# Mutations in a minibinder against an Aquimarina DUF4952 protein

The target is a DUF4952 domain-containing protein from Aquimarina, and the sequence used may represent a single domain. Its binding site spans several strands and adjoining loops, which a 65-residue minibinder meets mainly with two helices.

Target sequence: MIRLLFIFIILFYSCTNSTILQCGDLLSLYAEKPVELEFLECSKEKGQVILRSKYRVSGKDSKKIEQVLISKYGLGKLKFNCCGWESEKYGQINPSKIKAINPNFSILITMYGNAEKKDKNNTIYIEKNRNKIPYFYVIVEIVEV

Starting binder: QRLANFIKRLLEFLDYFFELMRKAKKKKGGDSKSEKRMRKLMKRLIQIYQKLKRMLRRVEMRESQ

Co-folded model of the target and the binder:
């Protein structure tokens, strides 16, 4: 039955065509993107990090985004360390779309915000009110483990 | 400036080392104990890589000011 063979071949092509990793808004492509996150860029990387995308969020919304990333990605709480806020533990998920491309691929996520500011005299001081930090950044990476 | 460059060179070494490990993994193929050890090492490498990226980010922020 030539038609059954043709249908089987088409199913084969469908499987092979769905396995290309796309650089871009990785959260929108392979996970869920909170509306407060603004996609900035994606880059191809060499080595264990394959793709890296960068997002930003206002300081005012940073606590909301932190909580979403903790609950959905397993991100560690942001802690103030010297000159800014950062997570001590990166978040990690393994979406089926990524595992279908390569079972050794994983998505890692980190978040940080720089609290350093300059006054009129170019003296560096620390912004203690987290809501007044203009932007926090979220880094989403596809890695091979 | 010197610290940022040093961290950048460490990250480049880790990228190169990862490529060596990836090639070695393909060559050995199938030994379950060797694959388990390699997977553990790969997890350790990405943890170190992420820590170095955090350090570089802080150093570069200060230098760009």
């Amino acid at each position: 039955m030539i038609r059954l063979l043709f249908i089987f071949i088409i199913l084969f092509y469908s499987c092979t065509n769905s396995t290309i990793l796309q650089c871009g808004d990785l959260l929108s492509l392979y996970a869920e993107k909170p509306v407060e996150l603004e996609f900035l860029e994606c880059s191809k990387e060499k080595g264990q990090v394959i793709l890296r995308s960068k997002y930003r969020v206002s300081g005012k919304d940073s606590k909301k985004i932190e909580q979403v990333l903790i609950s959905k990605y397993g991100l560690g709480k942001l802690k103030f360390n010297c000159c800014g806020w950062e997570s001590e533990k990166y978040g990690q998920i393994n979406p089926s779309k990524i595992k279908a491309i390569n079972p050794n691929f994983s998505i890692l996520i980190t978040m940080y915000g720089n609290a350093e500011k300059k006054d009129k005299n170019n003296t560096i001081y620390i912004e203690k009110n987290r809501n007044k930090i203009p932007y926090f950044y979220v880094i989403v990476e596809i890695v091979e483990v | 400036q010197r610290l940022a460059n040093f961290i950048k060179r460490l990250l480049e070494f880790l990228d190169y080392f990862f490529e060596l490990m990836r090639k070695a993994k393909k060559k050995k193929g199938g030994d379950s104990k060797s694959e388990k050890r390699m997977r553990k090492l790969m997890k350790r490498l990405i943890q170190i890589y992420q820590k170095l990226k955090r350090m570089l980010r802080r150093v570069e922020m200060r230098e760009s000011q």

All structures and binding changes described here are computed, with none measured in the laboratory. Each trial is compared with the parent, the best design so far. Mutations are always in the binder, and contact partners belong to the target.

## Trial 1: p.Leu14Asn and p.Gln65Arg

Leu14, in helix 1, has no stable target contact. The C-terminal Gln65 rests against target Lys118 and forms a backbone hydrogen bond with it.

The pair is predicted to improve binding and is carried forward. Asn14 remains unengaged, while Arg65 lies against Ile124. Binder Tyr49 gains hydrogen bonds to Arg52 and Glu141, and binder Gln47 loosens from Tyr90. The arginine's positive charge may suit nearby target Glu116, although neither mutation can be credited alone.

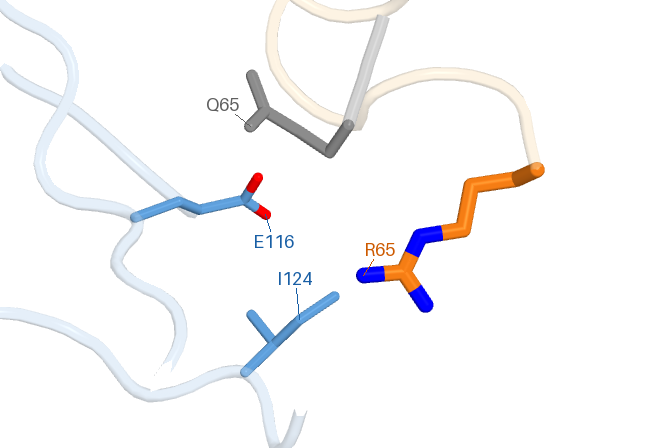
p.Gln65Arg near target Glu116 and Ile124, with the old binder laid onto the new pose (old side chain gray, new side chain orange, target residues blue). Here and below, any dashes link polar atoms that lie close in one sampled model; the text counts only contacts that most of the models share.

## Trial 2: p.Phe18Ala and p.Met42Phe

Phe18, in helix 1, covers target Gly47, Gln48 and Glu144. Met42, in helix 2, contacts Val145 and makes a backbone hydrogen bond with Gln48.

Computed binding goes down sharply. Ala18 still touches Gly47 and Gln48 but no longer reaches Glu144. Phe42 keeps the methionine's contacts and also presses against Gln48. Removing the ring at 18 probably leaves a gap that added bulk at 42 cannot fill.

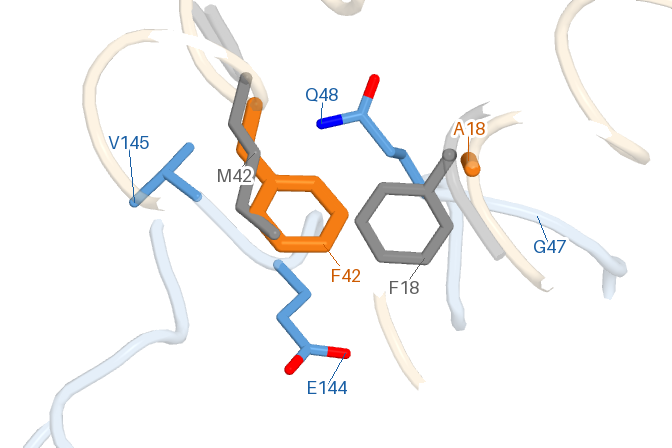
p.Phe18Ala and p.Met42Phe with target Gly47, Gln48, Glu144 and Val145.

## Trial 3: p.Phe18Ser and p.Met61Ser

Serine replaces both Phe18, over target Gly47, Gln48 and Glu144, and Met61, which lies against Tyr112 and Asn114 near the end of helix 2.

The predicted effect is negative. Ser18 retains only Gln48, while Ser61 hydrogen-bonds to Asn114 and Glu116. These polar contacts apparently do not compensate for the nonpolar surface lost at the two positions.

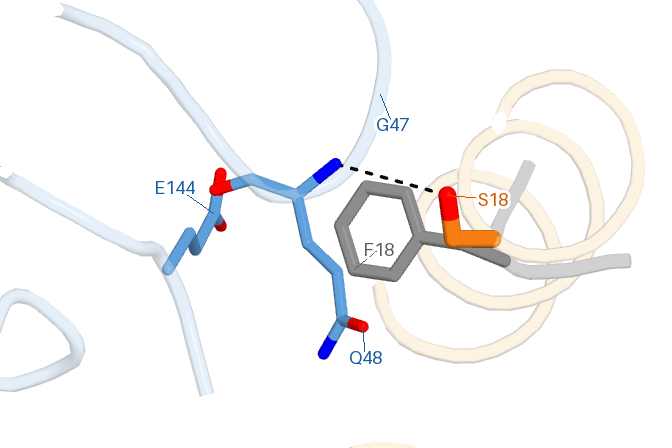
p.Phe18Ser with target Gly47, Gln48 and Glu144.

## Trial 4: p.Ile46Thr and p.Arg62Tyr

Both positions are in helix 2. Ile46 nestles among target Gln48, Tyr90, Leu108 and Val143, and Arg62 forms a salt bridge with Glu116.

This combination is expected to reduce affinity. Thr46 hydrogen-bonds to Gln48 but gives up the hydrophobic contacts, and Tyr62 finds no lasting partner. Binder Tyr49 also loses its hydrogen bond to Glu141. A hydroxyl probably suits this largely nonpolar patch poorly, though the missing salt bridge may contribute.

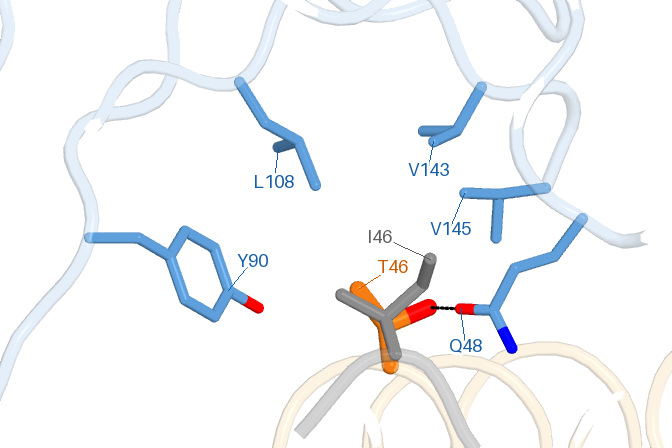
p.Ile46Thr with target Gln48, Tyr90, Leu108, Val143 and Val145.

## Trial 5: p.Phe18Asn and p.Arg54His

The Phe18 ring contacts target Gly47, Gln48 and Glu144, while Arg54, in helix 2, leans on Glu88.

The variant is strongly disfavored by the calculation. Its placement on the target is too uncertain for new contacts to be assigned. The result is consistent with a need for a large nonpolar residue at 18, but a cost from His54 cannot be excluded.

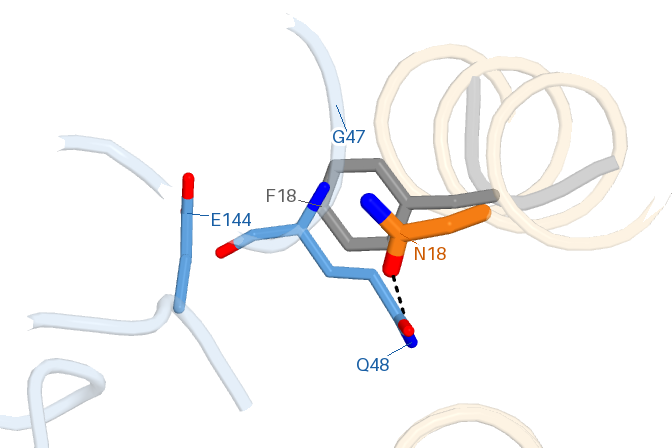
p.Phe18Asn with target Gly47, Gln48 and Glu144.

## Trial 6: p.Ile46Arg and p.Arg62Leu

Ile46 occupies the patch formed by target Gln48, Tyr90, Leu108 and Val143, and Arg62 pairs with Glu116.

These mutations are predicted to impair binding severely. Arg46 stretches across Leu108, Val143 and Val145, leaving Gln48 and Tyr90, and Leu62 only grazes Cys83. Binder Met42 loses both its partners. A long, charged side chain among hydrophobic residues may disturb the neighboring contacts, compounding the loss of the salt bridge.

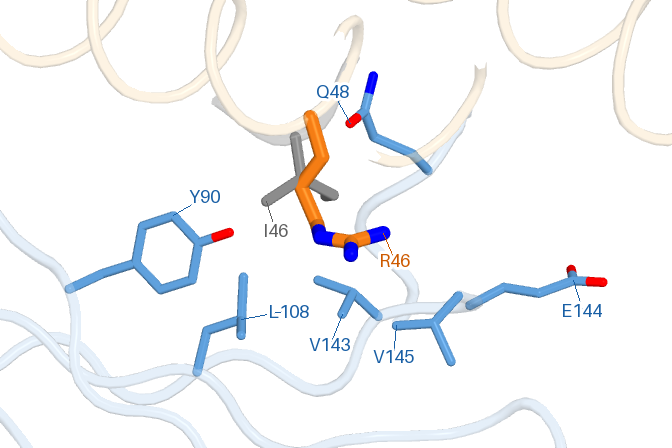
p.Ile46Arg with target Gln48, Tyr90, Leu108, Val143, Glu144 and Val145.

## Trial 7: p.Ile46Pro and p.Arg65Leu

In the parent, Ile46 touches target Gln48, Tyr90, Leu108 and Val143, and the terminal Arg65 touches Ile124.

The predicted effect is large and negative. Pro46 keeps only Gln48, whereas Leu65 spreads over Glu116, Lys118 and Ile124. Proline is the likelier cause, since it leaves the hydrophobic patch uncovered and lacks the backbone amide hydrogen that a regular helix needs.

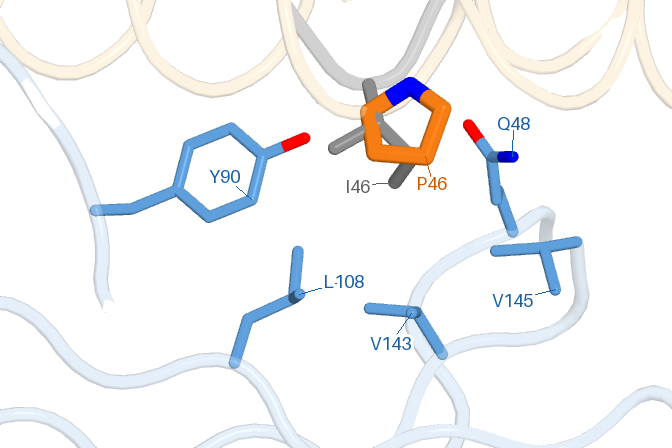
p.Ile46Pro with target Gln48, Tyr90, Leu108, Val143 and Val145.

## Trial 8: p.Gly30Ala and p.Ile46Val

Gly30 lies in the loop between the helices and has no persistent target contact. Ile46 sits against target Gln48, Tyr90, Leu108 and Val143.

Computed binding is essentially unchanged, and the parent is retained. Ala30 stays free of the target. Val46 contacts Gln48 and Val143 and makes a backbone hydrogen bond with Gln48, while binder Gln50 picks up Leu108. Valine's branched, nonpolar side chain seems to be an adequate substitute here despite its shorter reach.

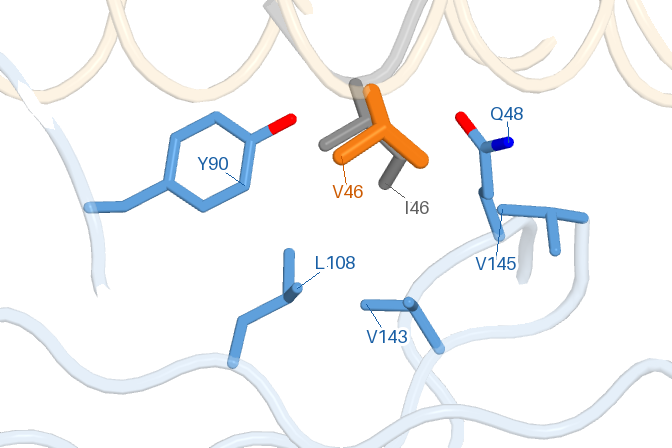
p.Ile46Val with target Gln48, Tyr90, Leu108, Val143 and Val145.

## Trial 9: p.Leu45Ile and p.Arg65Trp

Leu45, in helix 2, only brushes target Gln48, and Arg65 rests on Ile124.

The calculation disfavors the pair. Ile45 is as marginal as the leucine, and Trp65 contacts both Glu116 and Ile124, so the contacts offer no clear explanation. Loss of positive charge near Glu116 is one possibility, and isoleucine's lower helix propensity is another.

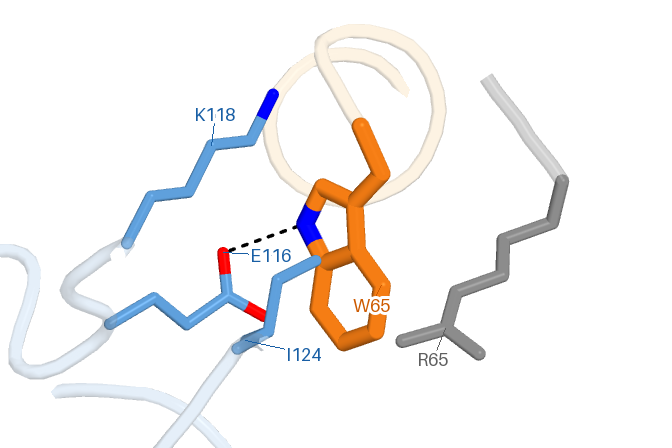
p.Arg65Trp with target Glu116, Lys118 and Ile124, with the old binder laid onto the new pose.

## Trial 10: p.Leu45Met and p.Tyr49Phe

Leu45 makes slight contact with target Gln48. Tyr49, a turn further along helix 2, lies against Val49 and Glu141 and hydrogen-bonds to Arg52 and Glu141.

Affinity is expected to fall substantially. Met45 remains peripheral, and Phe49 keeps only target Val49. A new salt bridge between binder Lys53 and Glu141 does not offset the loss. Because phenylalanine lacks only the hydroxyl of tyrosine, the missing hydrogen bonds are the probable cause.

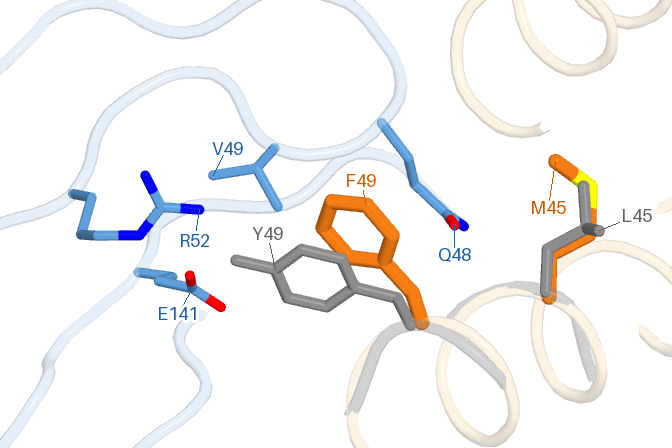
p.Leu45Met and p.Tyr49Phe with target Gln48, Val49, Arg52 and Glu141.

## Trial 11: p.Glu19Arg and p.Tyr49Pro

Glu19, in helix 1, skims target Gly47, while Tyr49 engages Val49, Arg52 and Glu141.

Computed binding drops steeply. Arg19 has only a glancing contact with Lys46, as Pro49 does with Gln48. Binder Lys53 again pairs with Glu141. Proline removes both ring and hydroxyl and may kink helix 2, which plausibly accounts for the decline.

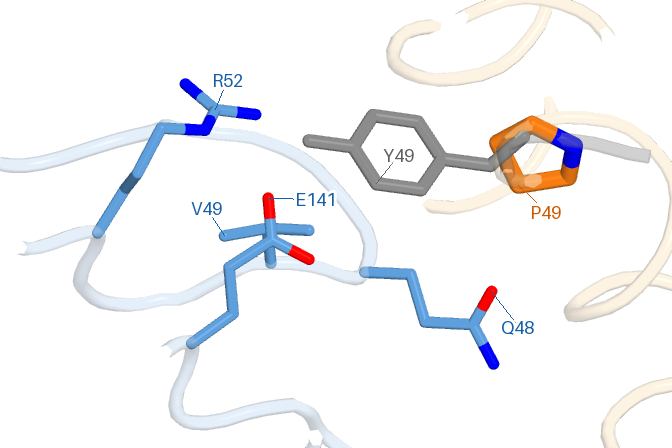
p.Tyr49Pro with target Gln48, Val49, Arg52 and Glu141.

## Trial 12: p.Gln50Ser and p.Arg58Tyr

In helix 2, Gln50 contacts target Tyr90 and hydrogen-bonds to Glu141, and Arg58 forms a salt bridge with Glu86.

The predicted effect is about neutral, so neither mutation is kept. Ser50 still touches Tyr90, and Tyr58 settles against Cys82. Binder Gln47 regains Tyr90, while binder Met61 leaves Tyr112. The two lost polar interactions may be dispensable, or the new packing may balance them.

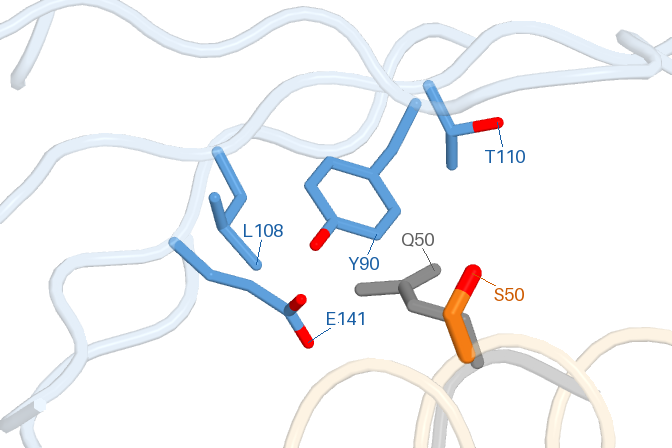
p.Gln50Ser with target Tyr90, Leu108, Thr110 and Glu141.

## Trial 13: p.Met42Trp and p.Met61Leu

Met42 touches target Val145 and has a backbone hydrogen bond with Gln48. Met61 lies across Tyr112 and Asn114.

The changes are predicted to impair binding. Trp42 preserves both interactions and adds Glu144, but Leu61 keeps only Asn114, and binder Arg54 parts from Glu88. Flexible methionine may fit these sites better than a rigid ring or a shorter branched chain, although the two effects are not separated.

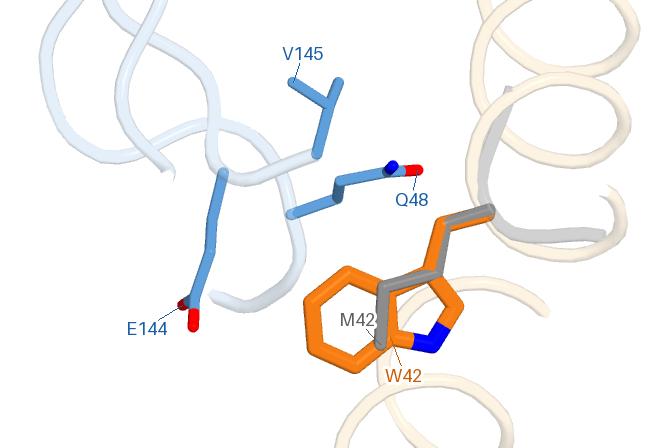
p.Met42Trp with target Gln48, Glu144 and Val145.

## Trial 14: p.Arg22Ala and p.Ile46Val

Arg22, in helix 1, forms a salt bridge with target Glu144. Ile46 contacts Gln48, Tyr90, Leu108 and Val143.

Computed binding goes down. Ala22 has no stable partner, Val46 touches Gln48 and Tyr90, and binder Asp15 leaves Gly47. Since Val46 is tolerated in trial 8, the lost salt bridge is the more likely reason.

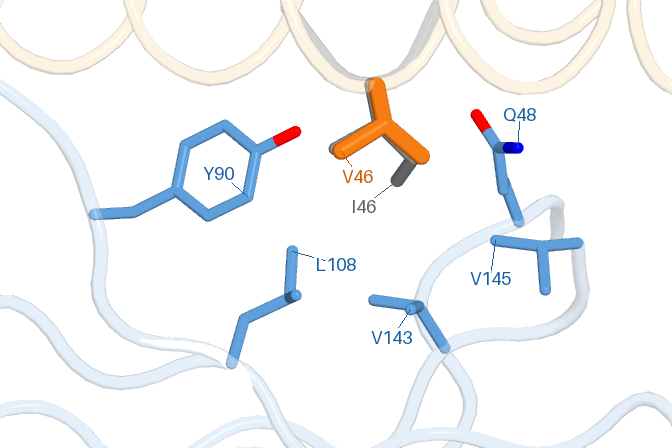
p.Ile46Val with target Gln48, Tyr90, Leu108, Val143 and Val145.

## Trial 15: p.Glu19Phe and p.Lys53Gln

Glu19 is only just in contact with target Gly47. Lys53, in helix 2, sits close to the similarly charged Arg52.

The pair is expected to enhance affinity, and this variant becomes the parent. Phe19 makes no steady contact, Gln53 lightly touches Arg52, and binder Asp15 gains a hydrogen bond to the Gln48 backbone. Relief of charge repulsion is a plausible explanation, though an indirect contribution from Phe19 remains possible.

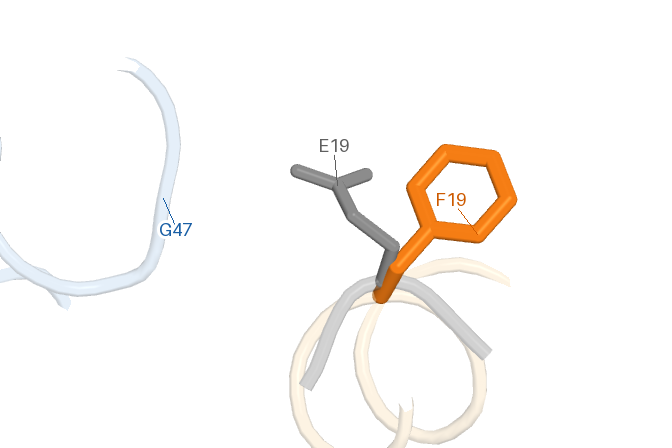
p.Glu19Phe with target Gly47.

## Trial 16: p.Lys27Ser and p.Gln47Glu

Lys27, in helix 1, does not engage the target, and Gln47, in helix 2, grazes Tyr90.

The calculation shows no appreciable change, and the parent stands. Ser27 is also unengaged, while Glu47 lies against Tyr90 and hydrogen-bonds to it. The bond may gain little because it replaces favorable interactions between the carboxylate and water.

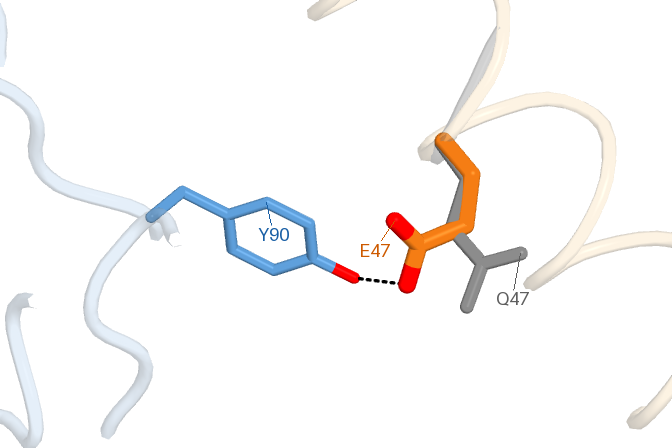
p.Gln47Glu with target Tyr90.

## The resulting design

The best design is that of trial 15, carrying p.Leu14Asn, p.Glu19Phe, p.Lys53Gln and p.Gln65Arg. It is predicted to bind far better than the starting design, with a confidently modelled interface in which binder Arg65 also forms a salt bridge with target Glu116.

Final binder: QRLANFIKRLLEFNDYFFFLMRKAKKKKGGDSKSEKRMRKLMKRLIQIYQKLQRMLRRVEMRESR

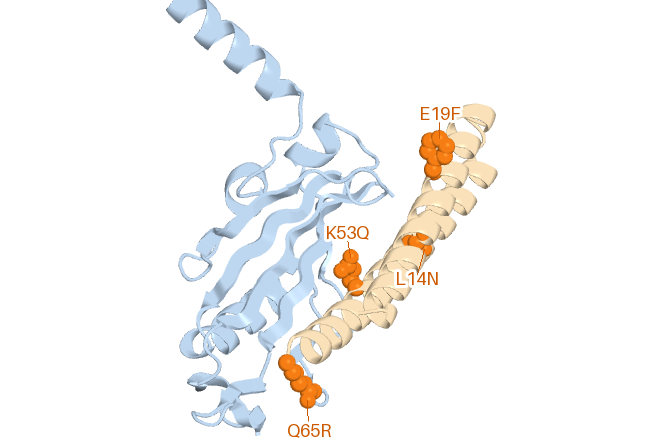
The whole final complex, with the target pale blue, the binder pale orange and side chains that differ from the start as orange spheres.

## What the target wants from a binder

Because mutations come in pairs, preferences at single positions are inferences. The predictions favor an interface built on three binder residues: a large nonpolar ring at 18 over target Gly47, Gln48 and Glu144; isoleucine, or possibly valine, at 46 against the patch of Tyr90, Leu108 and Val143; and tyrosine at 49, with its hydroxyl serving Arg52 and Glu141.

Around these, they favor arginine at 22 for target Glu144, a neutral residue at 53 beside Arg52, arginine at 65 near Glu116 and Ile124, and methionine at 42 and 61. Binder positions 27, 30, 47, 50 and 58 appear more tolerant. The predictions argue against small or polar residues at 18, polar or charged residues at 46, removal of the hydroxyl at 49, and proline within helix 2.